User: The target is a putative restriction endonuclease domain-containing protein from the Bacteroidota/Chlorobiota group, and the binder is a nanobody.

Target sequence: MELEFPVVLKKLEVMTDDEFFAFCQANDSLELERDKNGNIVIVSPTGSKTGLRNVTLVGELYAWNKYHEFGYVFDSSTGFKLPNGATRSPDVAWIQKDRWEAIPEEQQEKFAPLCPDFVIELRSASDDLTYLQNKMEEYRENGCQLGWLIDRKGQQVFVYRPDQPVETIATFTQTLTAEPVLPGFTFDLTLLTR

Starting nanobody: QVQLQESGGGLVQPGGSLRLSCAASGSISSIDLMGWYRQVPGKERELVATIFKSGRGFFADSARGRFTISRGNAKNTVYLQMNNLKPEDTAVYYCWSIYVDEGVSMTWGQGTQVTVSS

Predicted starting complex, target first:
């Protein structure tokens, strides 16, 4: 039987937050998360094309955010401790200014204890769609106000908002909007087809 | 490509001990994780113990307190010391590894049988 990413190491001892942070630093060649039950999750590696697409997403959001200064943008190297106890690293995250600035500086240097207001997950070739859909529901249940799950193979984007059914956008020929969470932010999906 | 070879399985009485070894060979620039799964016929493989590159080891509840995991000084061998063995520990034990070459890869050994019976 082949193991597929993500690899969840179930039924092992649970680490404290400080132990987990130090553990991630000591094992920095792996991309590590922690689920709500404390299980270590080894996530799929990032290929060169996925890195290009991640930078495109971060760059477009950063340009918007730099002009408006409504919050802070975070890339895939950032982990967040969610209210349910999970530690997750979305491909792109955005947090409202007041929410981020309320976090003590010591915690800002580790896995900050909050769920981002906006997250993007970009599905790579090795990612299981159902797993990512469950992650997006987890973000929504933990306070995320807008989520995009981008399934690039020219297929679809799933849009997650509180108290609404998941919207599916079945084309990559259009521009996504992020109202009202990110006023004026738009993203041209054709940028991910290059 | 990393290849894994298990050894040290066998027949043992309840309460006895066995030491499993897993030797990694091939193009080895970094092995980030080595560990052991076990499989009872007709059931899914279950994680027993793992040890990360940092030297931090983790154990399933069924193994904690009875098993220890370590890496040899050559860093390409992992050992599973199994003490106070019980009939429910009877399984095929598979070495498993995650390693980095051009990306992150996973591989399995061929397995070694452990049988605990009187």
């Amino acid at each position: 039987m082949e193991l597929e990413f993500p690899v969840v190491l179930k039924k092992l001892e649970v680490m404290t937050d400080d132990e987990f942070f130090a553990f991630c630093q000591a094992n920095d060649s792996l991309e590590l998360e922690r689920d709500k039950n404390g299980n270590i999750v080894i996530v799929s590696p990032t290929g060169s094309k996925t890195g290009l697409r991640n930078v495109t997403l971060v760059g477009e959001l950063y340009a918007w955010n730099k002009y408006h200064e409504f919050g802070y943008v975070f890339d895939s190297s950032t982990g967040f401790k969610l209210p349910n106890g999970a530690t997750r690293s979305p491909d792109v995250a955005w947090i409202q200014k007041d929410r981020w600035e309320a976090i003590p500086e010591e915690q800002q240097e580790k896995f900050a204890p909050l769920c981002p207001d906006f997250v993007i997950e970009l599905r790579s070739a090795s990612d299981d769609l159902t797993y990512l859909q469950n992650k997006m529901e987890e973000y929504r249940e933990n306070g995320c106000q807008l989520g995009w799950l981008i399934d690039r193979k020219g297929q679809q984007v799933f849009v997650y908002r509180p108290d609404q059914p998941v919207e599916t956008i079945a084309t990559f020929t259009q521009t996504l909007t992020a109202e009202p969470v990110l006023p004026g932010f738009t993203f041209d999906l054709t940028l991910l087809t290059r | 490509q990393v290849q894994l070879q298990e050894s040290g399985g066998g027949l043992v009485q309840p309460g006895g001990s066995l030491r499993l070894s897993c030797a990694a060979s091939g193009s080895i620039s970094s092995i980030d994780l080595m560990g052991w799964y076990r499989q009872v016929p007709g059931k899914e493989r279950e994680l027993v113990a793992t040890i990360f590159k940092s030297g931090r080891g983790f154990f399933a509840d069924s193994a904690r307190g009875r098993f220890t995991i370590s890496r040899g000084n050559a860093k390409n061998t992992v050992y599973l010391q199994m003490n106070n063995l019980k009939p429910e520990d009877t399984a095929v034990y598979y070495c498993w590894s995650i390693y980095v070459d051009e990306g992150v890869s996973m591989t399995w050994g061929q397995g070694t049988q452990v049988t605990v019976s009187s």

Where do they meet?

Reply: At a largely hydrophobic target surface: the N-terminal stretch through Met15, the helix bearing Phe23, the following loop and the strand holding Ile42. Numbering is sequential along each chain, not an antibody scheme. All structures and binding effects here are computed, so however believable, they remain unmeasured.

User: What happens if the binder's aspartate 32 goes to tyrosine, serine 54 to threonine and phenylalanine 58 to valine?

Reply: Predicted binding is much weaker. Tyr32 in CDR1 and Thr54 in CDR2 lose hydrogen bonds to the target's Ser29 and Asn27, respectively. In CDR2, Phe58 spans the target's Leu12, Glu13, Met15, Phe23 and Ile40, whereas the short valine reaches only Leu12. The starting design remains the incumbent.

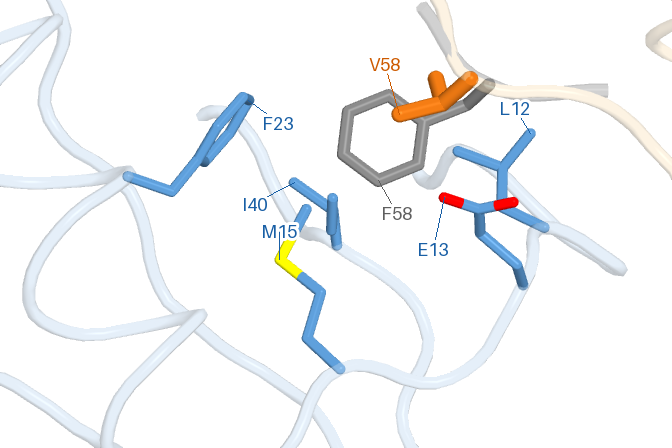
Phenylalanine 58 to valine near target Leu12, Met15 and Phe23, with the old side chain gray, the new orange and target residues blue. Dashes in these pictures mark polar contacts in a single prediction; some don't hold up in repeat predictions, and the text doesn't count them.

User: What about aspartate 32 to asparagine, tryptophan 96 to tyrosine and methionine 106 to isoleucine?

Reply: This mutant is predicted to impair binding. In CDR3, the smaller Tyr96 loses the target's Val7 and Leu9, and Ile106 loses Glu4 and Val7. Hydrogen bonds to the target's Ser29 and Asn27 also disappear, so thinner packing may be only part of the cost.

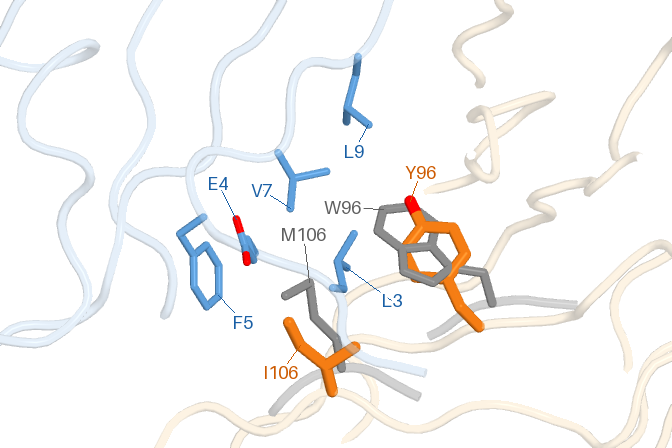
Tryptophan 96 to tyrosine and methionine 106 to isoleucine near target Leu3, Val7 and Leu9.

User: And phenylalanine 58 to leucine alone?

Reply: Predicted affinity increases, making this the incumbent. Leucine keeps the target's Leu12 and Glu13 but gives up Met15, Phe23 and Ile40. The contacts don't explain the gain; perhaps leucine fits more comfortably than a rigid ring while reaching farther than valine.

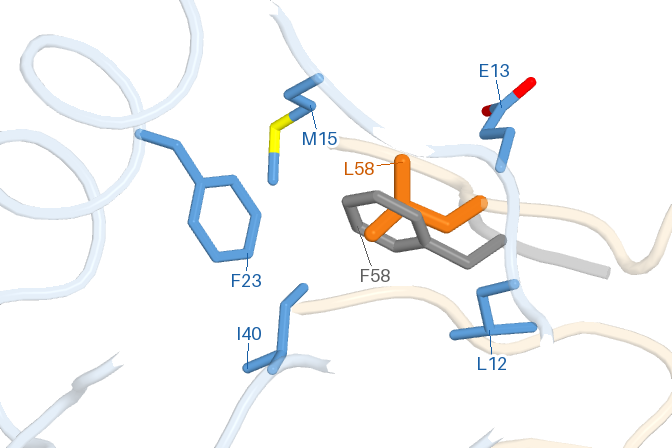
Phenylalanine 58 to leucine near target Leu12, Glu13 and Phe23.

User: From there, arginine 56 to threonine, leucine 58 to asparagine and valine 104 to asparagine?

Reply: Predicted affinity decreases sharply. The nanobody shifts, and Asn58 leaves the target's Leu12 and Glu13. Thr56 in CDR2 loses the target's Met15, and Asn104 in CDR3 loses Phe5. Polar groups probably suit these greasy surfaces poorly, though no change is isolated.

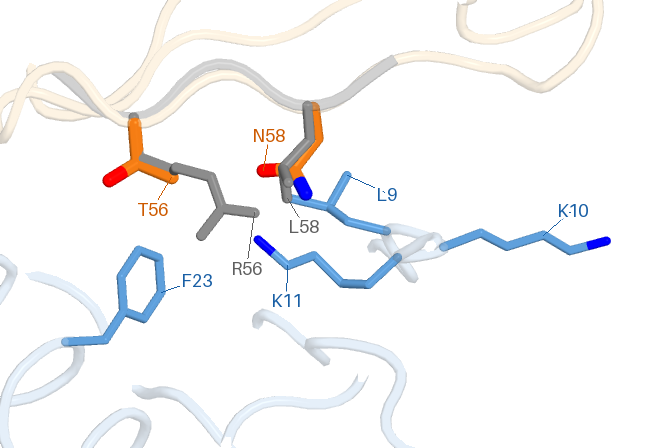
Leucine 58 to asparagine and arginine 56 to threonine near target Leu9 and Phe23, with the old binder overlaid on the new pose.

User: How do threonine 50 to aspartate, phenylalanine 52 to tyrosine and serine 54 to arginine fare?

Reply: Together, these CDR2 changes are predicted to impair binding severely. Phe52 lies against the target's Leu9, Phe23, Asn27 and Leu30; tyrosine keeps only Phe23 and adds Ile40. Arg54 loses the hydrogen bonds to the target's Asn27. Asp50, as loosely engaged as the threonine, puts a charge near target leucines, which may also hurt.

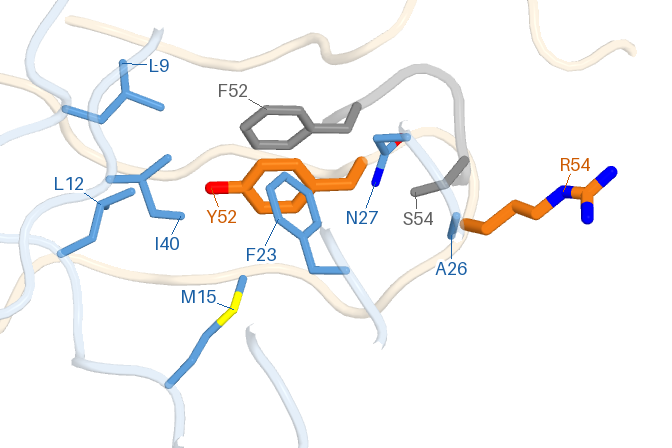
Phenylalanine 52 to tyrosine and serine 54 to arginine near target Leu9, Phe23 and Asn27.

User: What does valine 104 to alanine do by itself?

Reply: Predicted binding is about the same, and the incumbent stays. Alanine keeps the target's Phe5 and loses Pro45, suggesting that valine's extra bulk contributes little.

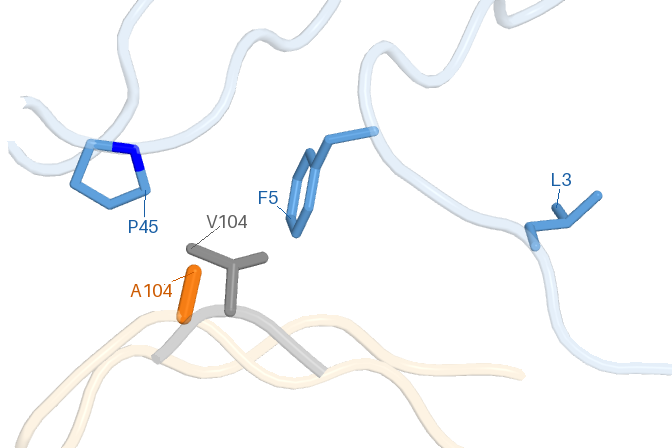
Valine 104 to alanine near target Phe5 and Pro45.

User: Suppose leucine 33 goes to isoleucine, serine 54 to leucine and arginine 56 to isoleucine?

Reply: Predicted binding is weaker. Ile33 in CDR1 gains the target's Leu30, but Leu54 loses the Asn27 hydrogen bonds, and Ile56 leaves Met15 and only grazes Phe23. Added hydrophobicity seems to help little where it fails to meet the target.

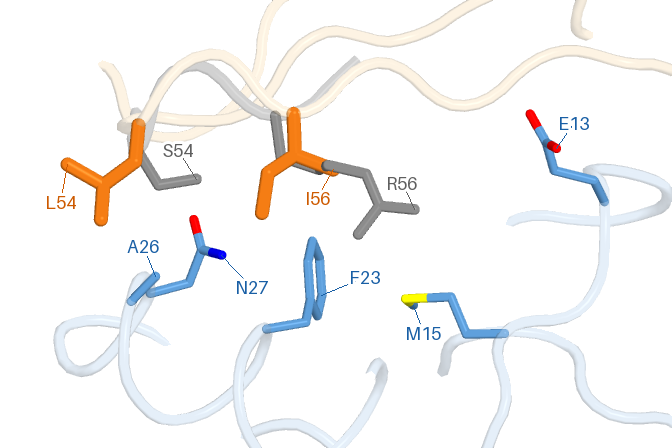
Serine 54 to leucine and arginine 56 to isoleucine near target Met15, Phe23 and Asn27.

User: And phenylalanine 52 to isoleucine, serine 54 to phenylalanine and glycine 57 to serine?

Reply: There is a large decrease in predicted affinity. Ile52 retains only the target's Phe23, and Phe54 rests on Ala26 without bonding to Asn27. Ser57 in CDR2, like glycine, hardly meets the target. Losing the broad ring at 52 is one plausible cause.

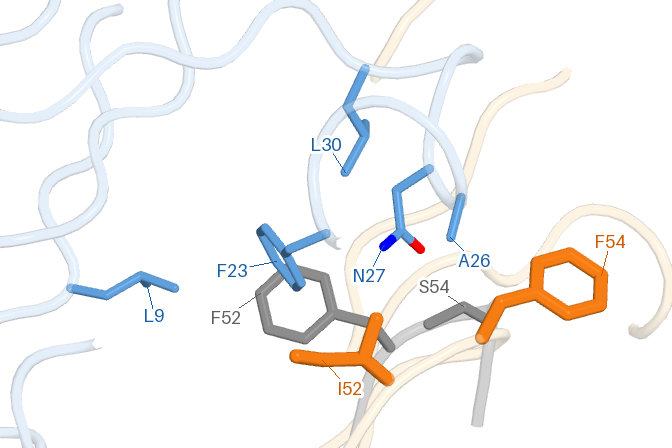
Phenylalanine 52 to isoleucine and serine 54 to phenylalanine near target Phe23, Asn27 and Leu30.

User: What about arginine 56 to tryptophan, leucine 58 to lysine and methionine 106 to valine?

Reply: Predicted binding is far weaker. Trp56 adds the target's Ala22, Lys58 trades Glu13 for Met15, and Val106 trades Val7 for Phe5. Ser54 of the binder loses its backbone bond to the target's Asn27. Packing remains extensive, so the cost may come from placing lysine's charge among hydrophobic residues.

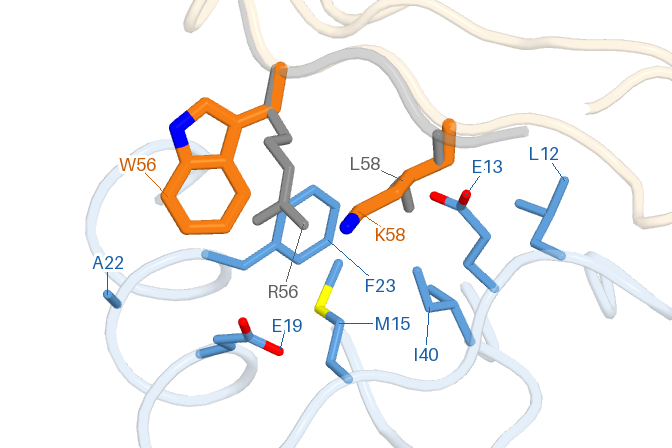
Leucine 58 to lysine and arginine 56 to tryptophan near target Leu12, Met15 and Ala22.

User: In CDR3, how about aspartate 101 to glycine, valine 104 to alanine and methionine 106 to glutamate?

Reply: These are predicted to improve binding, and the mutant becomes the incumbent. Ala104 now makes a backbone-to-backbone hydrogen bond with the target's Leu3. Glu106 keeps Leu3 but loses Val7, and position 101 has no lasting contact before or after. Since alanine alone is neutral, the other changes probably matter, perhaps by letting the loop settle against the target's N-terminal strand.

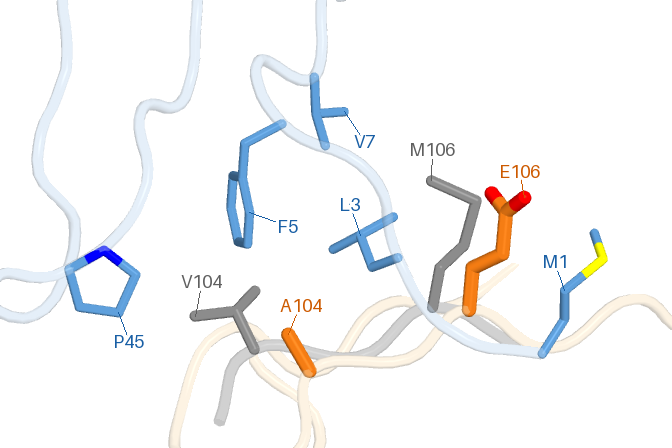
Valine 104 to alanine and methionine 106 to glutamate near target Leu3, Phe5 and Val7.

User: On that background, leucine 33 to isoleucine, arginine 56 to serine and serine 105 to isoleucine?

Reply: Predicted affinity holds steady, so the incumbent stays. Ile33 gains packing on the target's Leu30 and Ile42, while position 105 in CDR3 still only brushes the N-terminus. Ser56 keeps the target's Phe23, so arginine appears dispensable here.

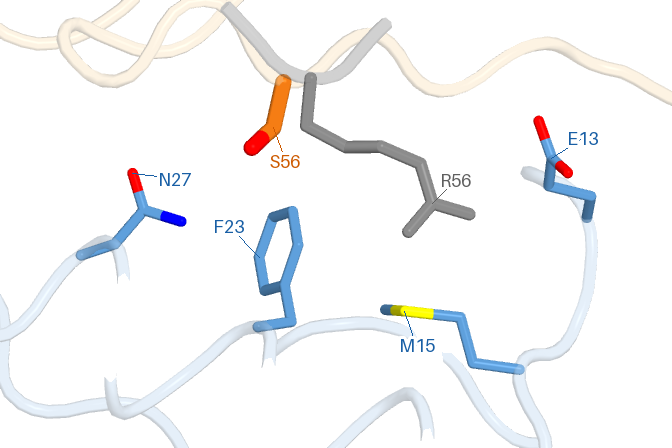
Arginine 56 to serine near target Met15 and Phe23.

User: And phenylalanine 59 to leucine, serine 105 to alanine and glutamate 106 to aspartate?

Reply: Predicted binding barely moves. Position 59 in CDR2 bonds to the target's Glu13 through its backbone, which leucine preserves, and Ala105 stays peripheral. Asp106 adds a backbone bond with the target's Met1, while the binder's framework Arg64 loses its salt bridge to Glu13.

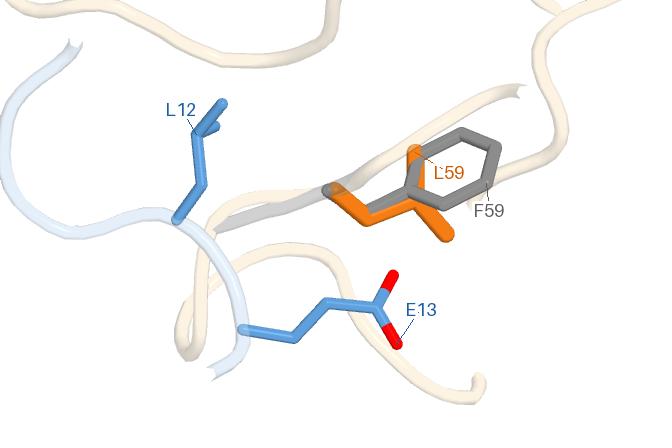
Phenylalanine 59 to leucine near target Leu12 and Glu13.

User: What of glycine 57 to arginine, phenylalanine 59 to leucine and valine 100 to tyrosine?

Reply: The mutant leaves predicted affinity essentially unchanged. In CDR3, Tyr100 keeps valine's contacts with the target's Phe5, Leu30 and Ile42, extends to Pro45, and hydrogen-bonds to the backbone of Glu31 and Val43. Arg57 scarcely engages and Leu59 keeps its bonds. The larger footprint brings no net gain, possibly because burying polar groups has its own cost.

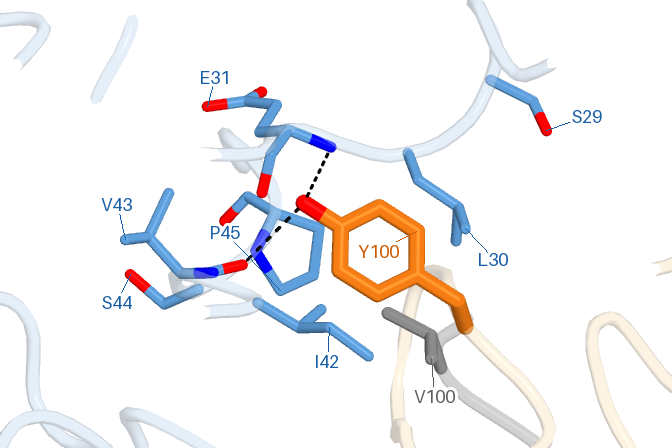
Valine 100 to tyrosine near target Leu30, Glu31 and Val43.

User: Then serine 54 to isoleucine, tyrosine 99 to aspartate and serine 105 to glycine?

Reply: Predicted binding is comparable to the incumbent's. Ile54 keeps the target's Ala26 and bonds to Asn27 through its backbone, so serine's hydroxyl seems replaceable here. CDR3 positions 99 and 105 hardly reach the target before or after.

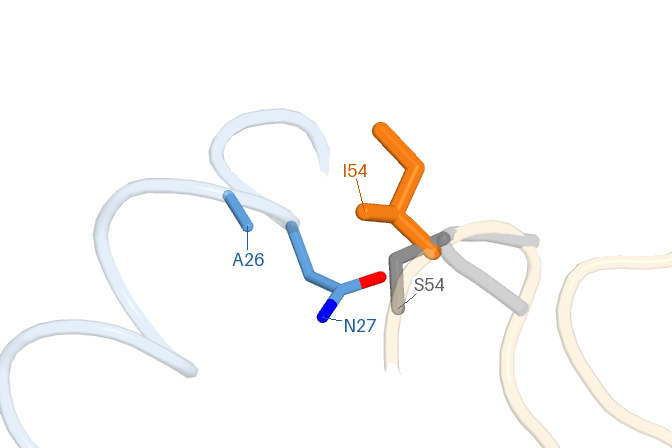
Serine 54 to isoleucine near target Ala26 and Asn27.

User: How about leucine 33 to tyrosine, serine 54 to asparagine and serine 105 to asparagine?

Reply: Predicted affinity decreases greatly. Asn54 still bonds to the target's Asn27, and Asn105 gains Met1. Tyr33 now presses on the target's Ile42, while the binder's Val100 loses both Ile42 and Phe5. The bulky tyrosine may be displacing CDR3, though this mutant cannot establish that.

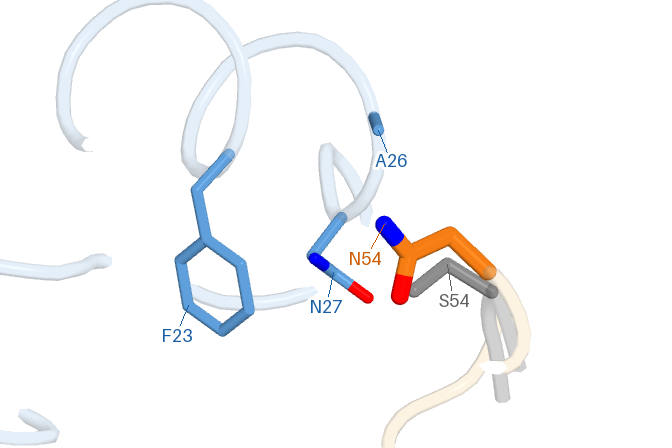
Serine 54 to asparagine near target Ala26 and Asn27.

User: And phenylalanine 59 to histidine alone?

Reply: Predicted binding is much the same. The backbone bonds to the target's Glu13 persist, as with leucine, suggesting that the side chain matters little. The binder's Arg64 loses its salt bridge without evident cost.

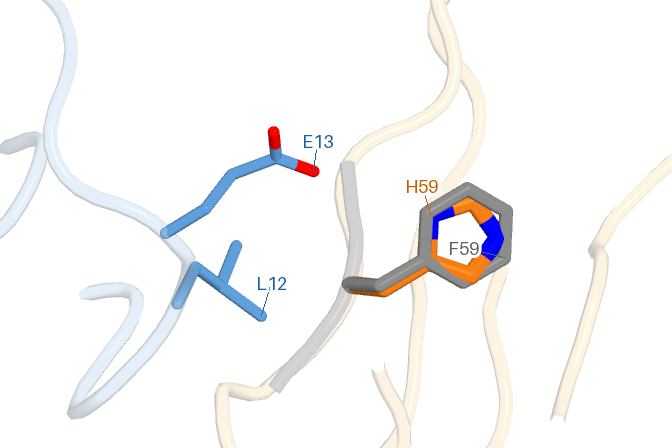
Phenylalanine 59 to histidine near target Leu12 and Glu13.

User: What happens with glycine 57 to threonine, glycine 103 to tyrosine and serine 105 to isoleucine?

Reply: Predicted binding is stronger, giving a new incumbent. Where glycine has no stable contact, Tyr103 in CDR3 lies against the target's Glu2 and Ser126. Ile105 also settles on Glu2, while Thr57 stays marginal. The wider CDR3 surface is a plausible reason, but no change can be credited alone.

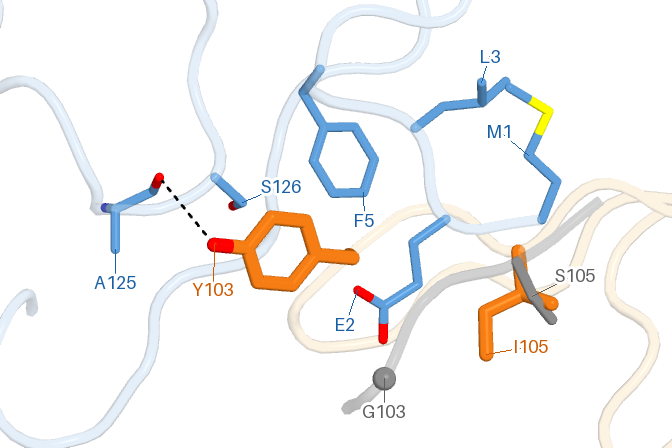
Glycine 103 to tyrosine and serine 105 to isoleucine near target Glu2 and Ser126, with the old binder overlaid on the new pose.

User: Which design is best overall, and what does this target want?

Reply: That last mutant is best, with a confidently modelled interface and far stronger predicted binding than the start. It carries Thr57, Leu58, Gly101, Tyr103, Ala104, Ile105 and Glu106.

Final nanobody: QVQLQESGGGLVQPGGSLRLSCAASGSISSIDLMGWYRQVPGKERELVATIFKSGRTLFADSARGRFTISRGNAKNTVYLQMNNLKPEDTAVYYCWSIYVGEYAIETWGQGTQVTVSS

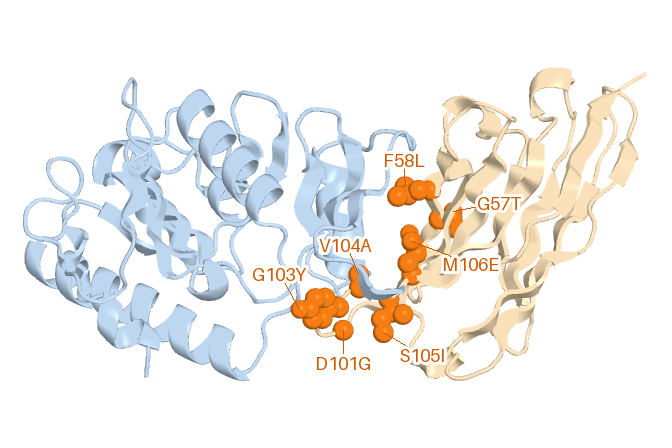
The final complex, with the target pale blue, the binder pale orange and side chains differing from the start as orange spheres.

The predictions favor a hydrophobic center in CDR2: phenylalanine at 52 against the target's Leu9, Phe23 and Leu30, and leucine at 58 against Leu12, the only improvement traced to a single change. Around it, they favor hydrogen bonds from binder position 54 to the target's Asn27, using serine or isoleucine, and from the backbone of 59 to Glu13, with varied side chains.

In CDR3, the favored design keeps Trp96, Ile98 and Val100 on the target's Leu9, Val7 and Phe5. It pairs the backbone of a small residue at 104 and an acidic one at 106 with the target's N-terminal strand, and covers the target's Glu2 with larger side chains at 103 and 105.

The predictions argue against short, polar or charged residues at 58, replacing Phe52, tyrosine at 33, and most substitutions at 54, though each of those warnings rests on mutants with several changes.